# Minibinder interface with a polymerase beta nucleotidyltransferase domain-containing protein

The target is a polymerase beta nucleotidyltransferase domain-containing protein from unclassified Spirochaetota.

Target sequence, possibly a single domain: MLNYSIDFDYEKKYLEILKNIILFKCKDTNCKIFLFGSRARQKYRRDSDYDIGFENIDKKTFLKLKWDIEIEIEESIVPHSIDLINFDEADNNFKKYALKDIIVWKN

Starting minibinder sequence: NPDSDEERRRRRARGRETLASGPPELQAVLERNPGRILSPEERALIQKYADGLNAEDIEALFDLVKRIRNQ

Folding the sequences together gives this model.
């Protein structure tokens, strides 16, 4: 019980920090932002990556934000790897699978 | 859908050309601290240069910067 509750709260802490960084960096955009992959499906390990999807964003703006976000997360206490994916550029078969189980953060 | 060796080589060449075409102070920043943290000013310099680039050049430049920082 206790370890299980602490692990849940600990993981929620990192998710909140990551989410706040991304949403702040992207606050002046109209893009959609969502969690996908193993974390959205609730089928993840403690060390699993965070997979973050973006829609409705031009390629140049996405690349500049991605770089800023990656640097800030590297300098934070978040220990996980993140994967930032522009779904406007992604393969349609990949999108069909990934979009089945998402958690929307913005829009 | 991992990159092939040829795709990685092309992106690296594009990144090097993009860096070489940029302001001399950008090259100096990367040479001075190849594997270390960039200051906010150094990051702003890179982003300012990127403002004038197309997306393919930006992607290649940022990939090169990440590789240099991870040395």
């Amino acid at each position: 019980m206790l370890n299980y509750s602490i692990d849940f709260d600990y993981e929620k802490k990192y998710l909140e920090i990551l989410k706040n960084i991304i949403l702040f960096k992207c606050k002046d955009t109209n893009c959609k932002i969502f969690l996908f992959g193993s974390r959205a499906r609730q089928k993840y390990r403690r060390d699993s990556d965070y997979d973050i999807g973006f829609e409705n964003i031009d390629k140049k703006t996405f690349l500049k934000l991605k770089w800023d976000i990656e640097i800030e997360i590297e300098e934070s206490i978040v220990p996980h790897s993140i994967d930032l994916i522009n779904f406007d550029e992604a393969d349609n078969n990949f999108k069909k699978y990934a979009l089945k189980d998402i958690i929307v953060w913005k829009n | 859908n991992p990159d092939s060796d040829e795709e990685r080589r092309r992106r690296r060449a594009r990144g090097r050309e993009t860096l070489a075409s940029g302001p001399p102070e950008l090259q100096a920043v990367l040479e001075r601290n190849p594997g270390r943290i960039l200051s906010p000013e150094e990051r702003a310099l890179i982003q300012k240069y990127a403002d004038g680039l197309n997306a393919e050049d930006i992607e290649a430049l940022f990939d090169l910067v990440k590789r240099i920082r991870n040395q």

All structures here are generated by a model, and all effects on binding are predicted from them rather than measured.

## The far end of helix 4

The first mutant carries N70R, near the end of binder helix 4, where Asn70 has no lasting contact with the target. The substitution is predicted to be neutral with respect to affinity. Arg70 forms a salt bridge with target Glu74, and binder Ile37 comes to rest against target Glu75. Binder Arg69 already pairs with Glu74, so a second arginine may have little to add. The parent sequence, meaning the best design so far, changes only when a mutant improves on it, so N70R is dropped.

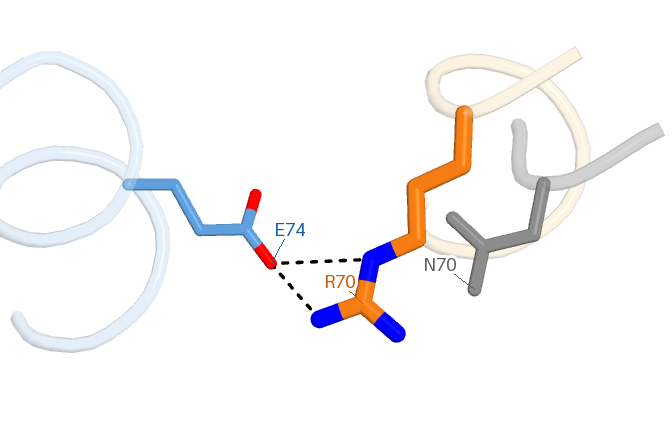
N70R beside target Glu74, with the old side chain in gray, the new one in orange and the target residue in blue. These views use one predicted model apiece and draw its polar contacts as dashes; a bond that most other predictions lack is treated as absent in the text.

R69H replaces the binder arginine that pairs with target Glu74. Against the parent sequence, this mutant ties on predicted affinity. The shorter, mostly uncharged His69 makes no steady contact, which suggests that this salt bridge contributes little.

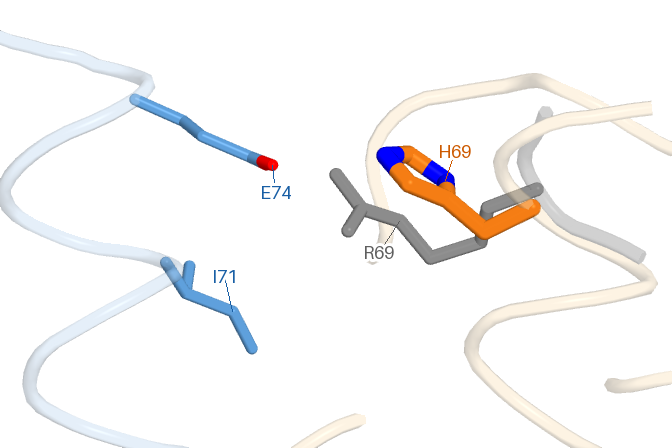
R69H with target Ile71 and Glu74.

## Helix 1 and the body of helix 4

R12E/L61F reverses a charge in binder helix 1 and enlarges a hydrophobic residue in helix 4. Neither original residue engages the target. For this binder, the pair is computed to be binding-neutral. Glu12 and Phe61 also stay off the target. Elsewhere, binder Ile37 meets target Glu75, while binder Arg43 gains a salt bridge to target Glu72 but approaches the like charge of target Lys25, with no evident net benefit.

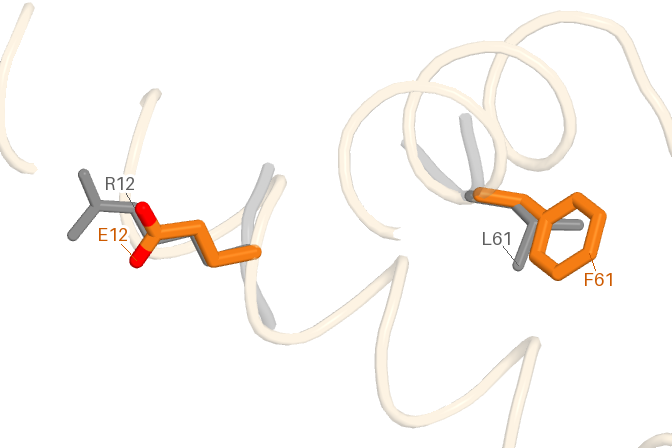
R12E/L61F, with no target residue near enough to draw.

A55D/F62V alters two residues of binder helix 4. Ala55 lies against target Lys59, and the ring of Phe62 touches target Leu63, Lys64 and Trp67. Once both mutations are in the sequence, affinity is expected to be far lower. The model cannot place this mutant reliably, so its contacts are unknown. Valine probably fills too little of the ring's space, and its branching suits a helix poorly, but Asp55 could also contribute.

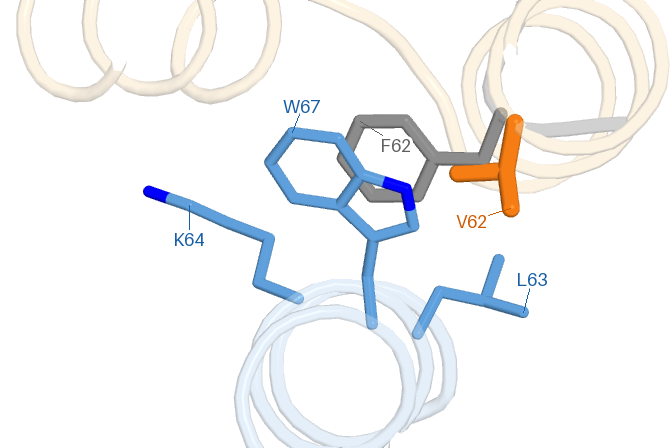
F62V laid onto the parent's pose, with target Leu63, Lys64 and Trp67.

D51E/F62V combines the same valine with a longer acid in binder helix 3. There, Asp51 forms a salt bridge with target Lys64 and hydrogen-bonds through its backbone to target Lys60. This mutant is predicted to bind the target far worse. Again no dependable binding arrangement emerges. The shared F62V points to the loss of the ring as a cause, although neither mutant isolates it.

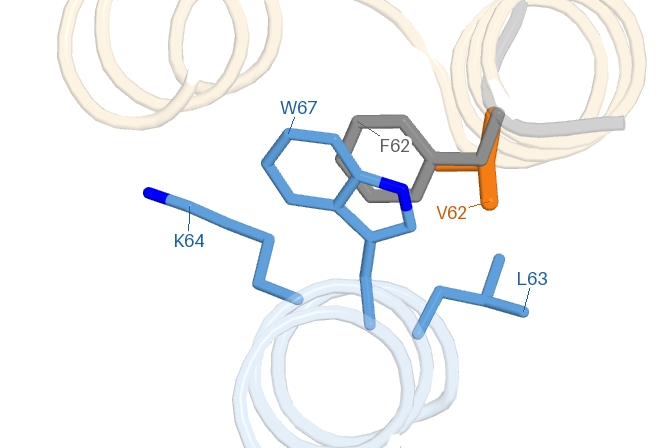
F62V from the D51E/F62V mutant, laid onto the parent's pose, with target Leu63, Lys64 and Trp67.

## Helix 3 and its flanking loops

Q47E/A50E puts two acids into binder helix 3. Gln47 lies against target Lys64 and Trp67 and hydrogen-bonds to target Asp68 and the Lys64 backbone, while Ala50 only grazes target Lys60. The model's output for this pair is severely impaired binding. The mutant's position on the target is uncertain. Glutamate cannot donate hydrogen bonds as glutamine does and may be repelled by Asp68, though its effect at 47 cannot be separated from that at 50.

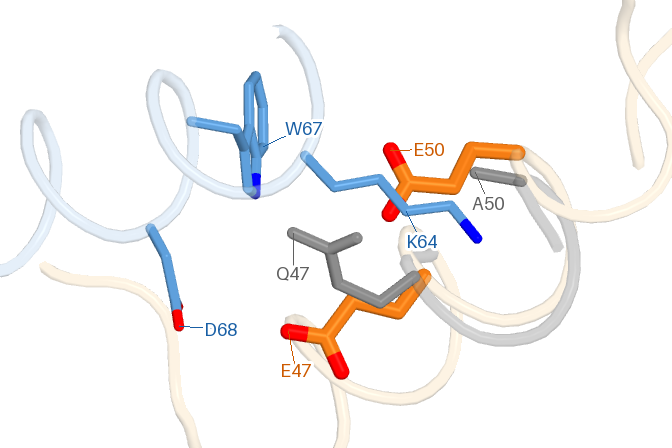
Q47E/A50E with target Lys64, Trp67 and Asp68.

L38I/L53W changes the binder loops on either side of helix 3. Leu38 touches target Trp67, and the Leu53 backbone hydrogen-bonds to target Lys60. The double substitution sharply reduces predicted affinity. There is no reliable complex from which to read contacts. A bulky tryptophan might distort its loop, or isoleucine might fit less well against Trp67.

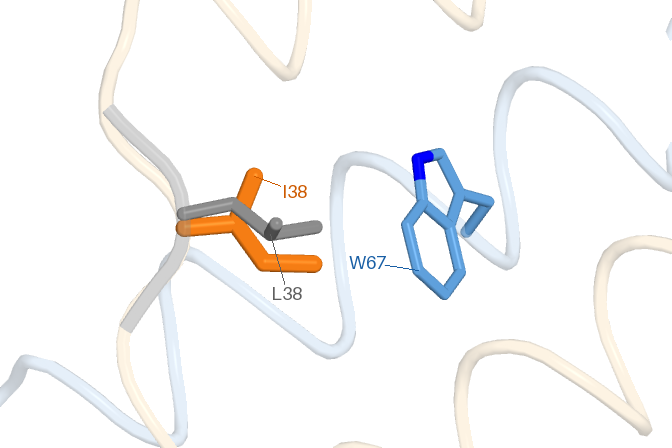
L38I with target Trp67.

## The surface facing target Lys59 to Trp67

E56I replaces a glutamate early in binder helix 4 that forms a salt bridge with target Lys59. The mutant ties with the parent sequence on computed affinity. Ile56 finds no steady partner on the target, so the bridge appears dispensable, as ion pairs exposed to water often are.

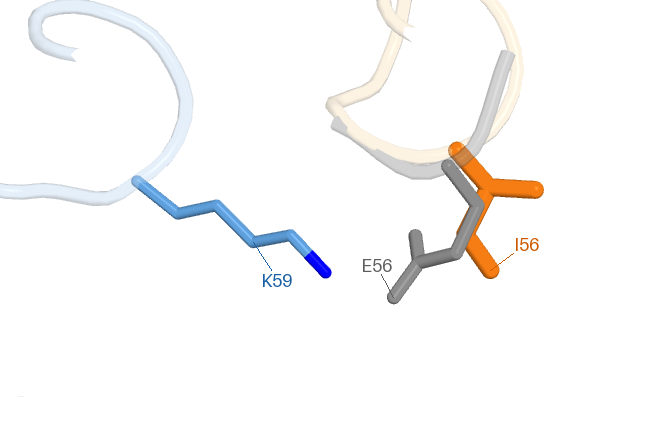
E56I with target Lys59.

I46L/F62Y changes two binder residues that touch target Trp67: Ile46 in helix 3, and Phe62, which also reaches target Leu63 and Lys64. For this binder, the pair is predicted to hinder binding greatly. Leu46 still meets Trp67, but Tyr62 keeps only its Trp67 contact. Binder Gln47 also loses its hold on Trp67 and the Lys64 backbone. The added hydroxyl may displace the ring from a snug site, although Leu46 could share responsibility.

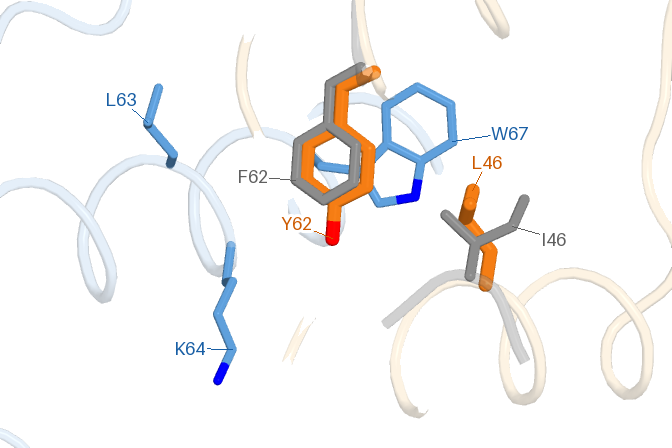
I46L/F62Y with target Leu63, Lys64 and Trp67.

A55E/E56Q moves a negative charge one position along binder helix 4, where Ala55 rests on target Lys59 and Glu56 pairs with its charge. With both mutations in place, affinity is expected to be essentially unchanged. Glu55 lies against target Lys59 and Lys60, Gln56 makes no lasting contact, and binder Arg69 gains a salt bridge to target Glu75. This end of the helix seems tolerant, and its acceptance of an acid at 55 adds to the suspicion that valine was the problem in A55D/F62V.

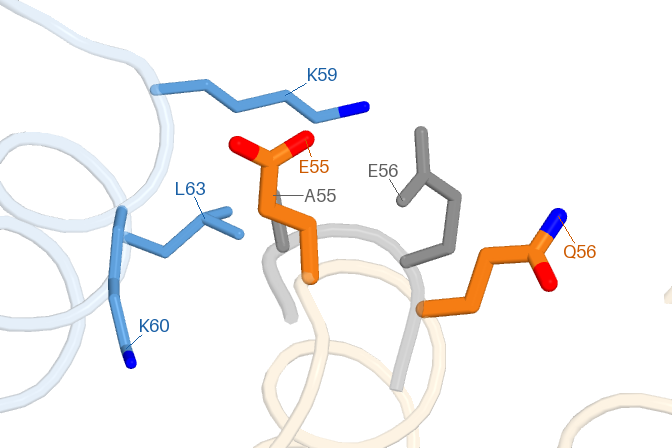
A55E/E56Q with target Lys59, Lys60 and Leu63.

E59P places proline in binder helix 4, where Glu59 leans on target Leu63. The mutant binds the target worse in the prediction. Pro59 still touches Leu63, but binder Phe62 no longer does. Proline lacks the amide hydrogen used in helical hydrogen bonds, so it may bend the helix and shift the ring one turn along.

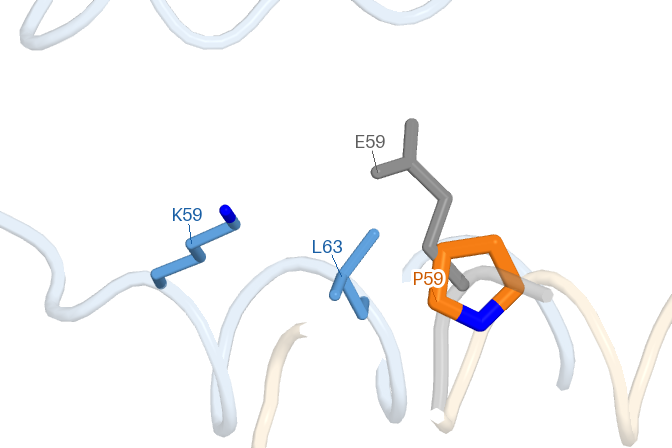
E59P with target Lys59 and Leu63.

D51T removes the charge from binder Asp51, which pairs with target Lys64 and bonds through its backbone to target Lys60. The model reports impaired binding. Thr51 retains the backbone bond but offers Lys64 a hydrogen bond in place of the salt bridge. Binder Arg43 also pairs with target Asp68 and nears the like charge of target Lys25. The likeliest reading is that Lys64 is better served by a negative charge than by a neutral hydroxyl.

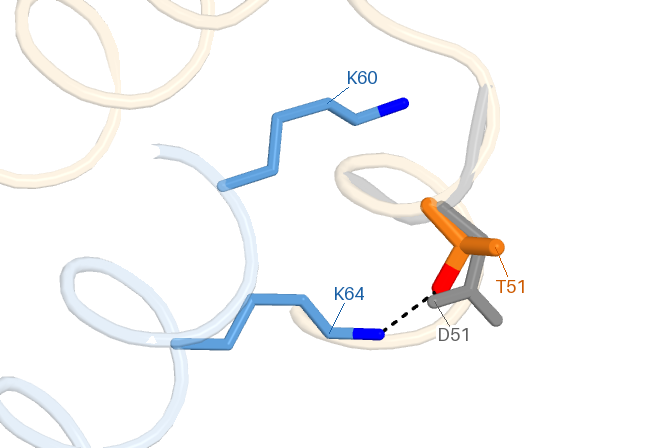
D51T with target Lys60 and Lys64.

F62W enlarges the binder ring that sits among target Leu63, Lys64 and Trp67. The substitution greatly reduces modelled affinity. Trp62 touches Leu63 and Trp67 and adds a hydrogen bond to the Leu63 backbone, but it misses Lys64, and binder Glu59 comes away from Leu63. This single mutation shows that being aromatic is not enough here. Together with the valine and tyrosine mutants, it suggests a site matched to the size and shape of phenylalanine.

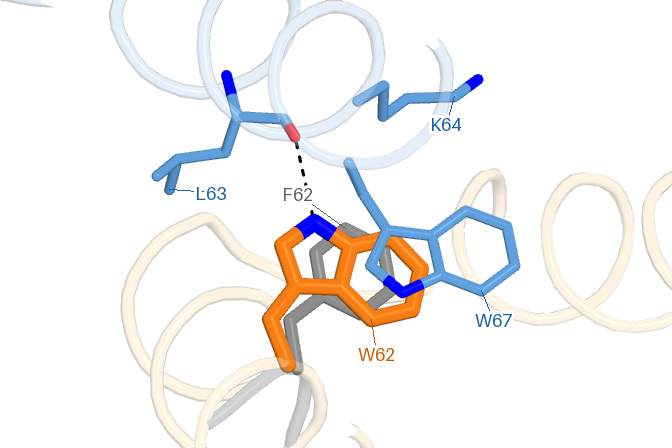
F62W with target Leu63, Lys64 and Trp67.

## The loops, helix 3 and neighboring helices

L38R/D51Y puts a charge at binder Leu38, which touches target Trp67, and a ring at binder Asp51, the partner of target Lys60 and Lys64. Against the parent sequence, the mutant loses heavily on predicted affinity. The model finds no convincing placement for it. Losing the acid probably costs something, as with D51T, while the bulk of tyrosine or the loss of leucine beside Trp67 may add to the damage.

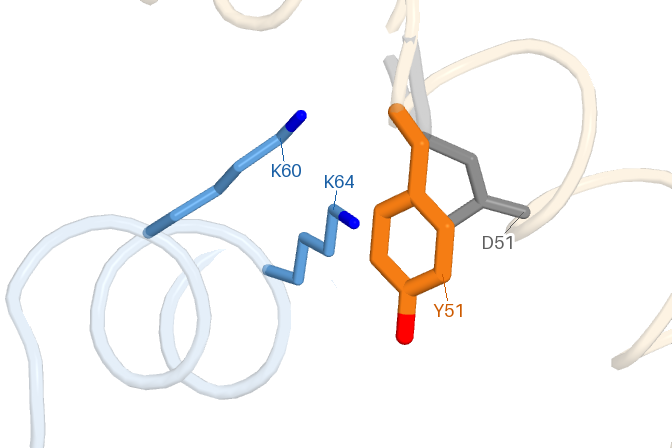
D51Y with target Lys60 and Lys64.

T18I/L53A changes binder Thr18, in helix 1 and without steady target contact, and binder Leu53, whose backbone bonds to target Lys60. For this binder, the combination strongly hinders computed binding. Ile18 stays off the target and Ala53 keeps the backbone bond, yet binder Gln47 loses its contacts with target Lys64 and Trp67. The mutated residues' own contacts do not explain the result. Leu53 may support the binder's fold, which would also fit L38I/L53W, but it is never changed alone.

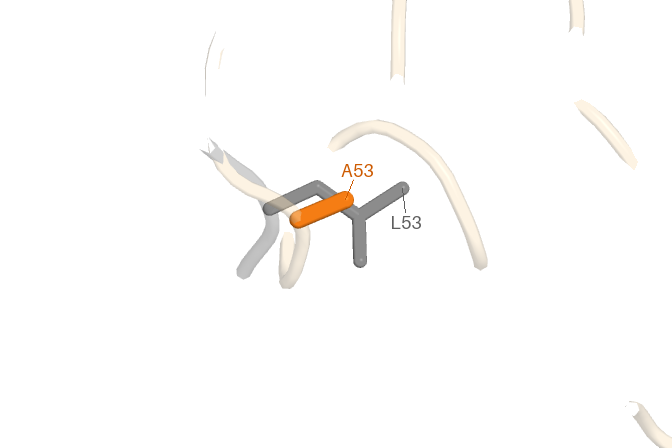
L53A, with no target residue near enough to draw.

I46V/I58M shortens binder Ile46, which touches target Trp67, and puts a flexible chain at binder Ile58, which meets target Lys60 and Leu63 from helix 4. Once these mutations are in the sequence, predicted affinity is higher. Val46 still touches Trp67, and Met58 reaches target Lys64 as well as Lys60 and Leu63. Unbranched methionine may mold better to the hydrocarbon stems of the lysines, though neither mutation can be credited separately. Binder Gln47 loses its hydrogen bond to the Lys64 backbone, so that bond appears inessential. This mutant becomes the parent sequence.

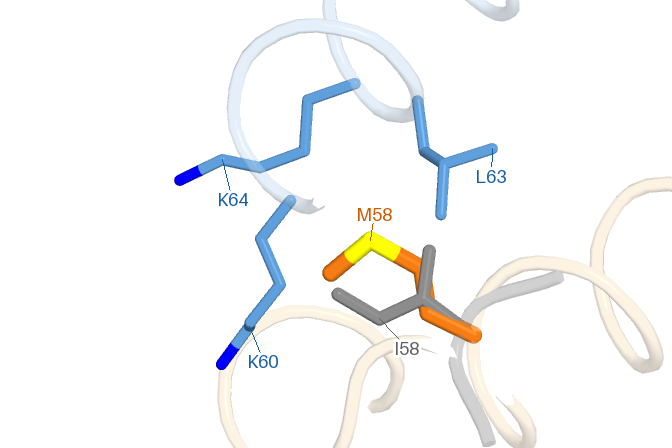
I58M with target Lys60, Leu63 and Lys64.

Q47M is made in this new parent, where binder Gln47 touches target Trp67 and hydrogen-bonds to target Asp68. The mutant is predicted to bind the target better. Met47 gives up the hydrogen bond and lies against both target Lys64 and Trp67, while binder Glu59 gains a salt bridge to target Lys59. Covering the tryptophan ring and lysine stem with a nonpolar chain seems worth more than the polar bond, a view consistent with the poor result for Q47E/A50E. Q47M joins I46V/I58M in the parent sequence.

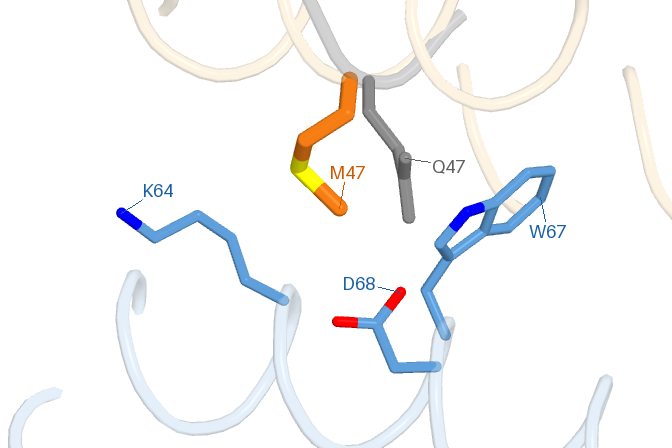
Q47M with target Lys64, Trp67 and Asp68.

D5P introduces proline near the start of binder helix 1, where Asp5 has no regular contact with the target. The model's output is essentially unaltered binding. Pro5 makes no steady contact either. Unlike Pro59, it lies outside the interface, and proline is often easily accommodated at the start of a helix. The mutation is not carried forward.

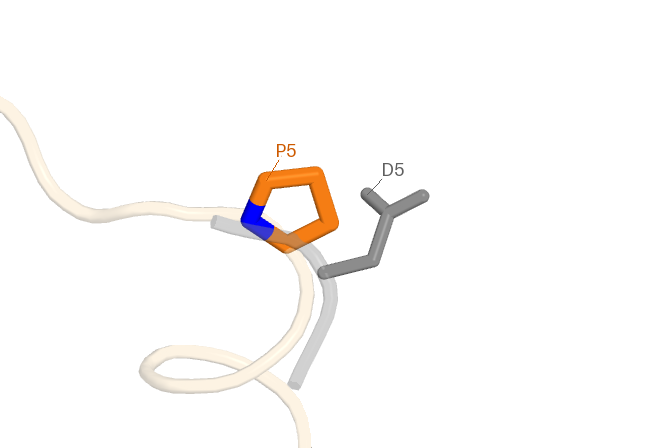
D5P, with no target residue near enough to draw.

## The whole interface

The best design overall is I46V/Q47M/I58M, which has a confidently modelled interface and is predicted to bind better than the starting minibinder.

Final sequence: NPDSDEERRRRRARGRETLASGPPELQAVLERNPGRILSPEERALVMKYADGLNAEDMEALFDLVKRIRNQ

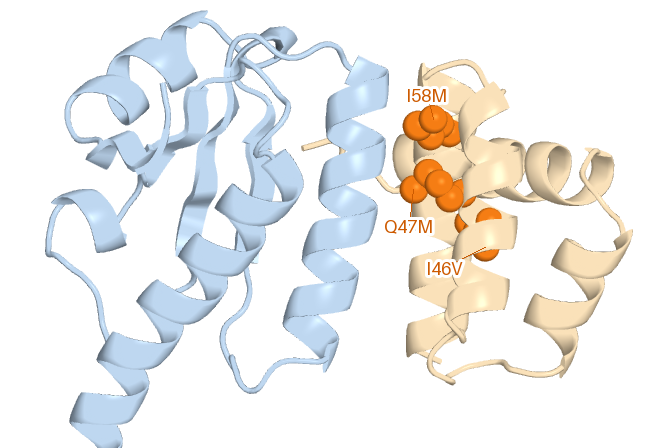
The final complex, with the target in pale blue, the binder in pale orange and the side chains changed by I46V/Q47M/I58M as orange spheres.

The predictions favor a closely fitted nonpolar surface over target Leu63, Trp67 and the stems of Lys60 and Lys64. Binder Leu38, Val46, Met47, Phe62 and Val65 gather around Trp67, while Met58 covers Lys60, Leu63 and Lys64. Phenylalanine is the preferred residue among those tried at 62. Methionine is favored at 47, and at 58 when accompanied by valine at 46.

Among the binder's charges, the predictions favor keeping Asp51 opposite target Lys64. The salt bridges from binder positions 56 and 69 can each be lost with little computed effect, and an extra one from 70 brings no clear gain. Those from binder Arg43 and Lys66, to target Glu75 and Glu70 respectively, remain in the final design but are not tested by mutation.

The predictions argue directly against tryptophan at binder position 62, proline at 59 and threonine at 51. On the less certain evidence of double mutants, they also discourage valine or tyrosine at 62, acids at 47 and 50 together, and replacing the loop leucines at 38 and 53.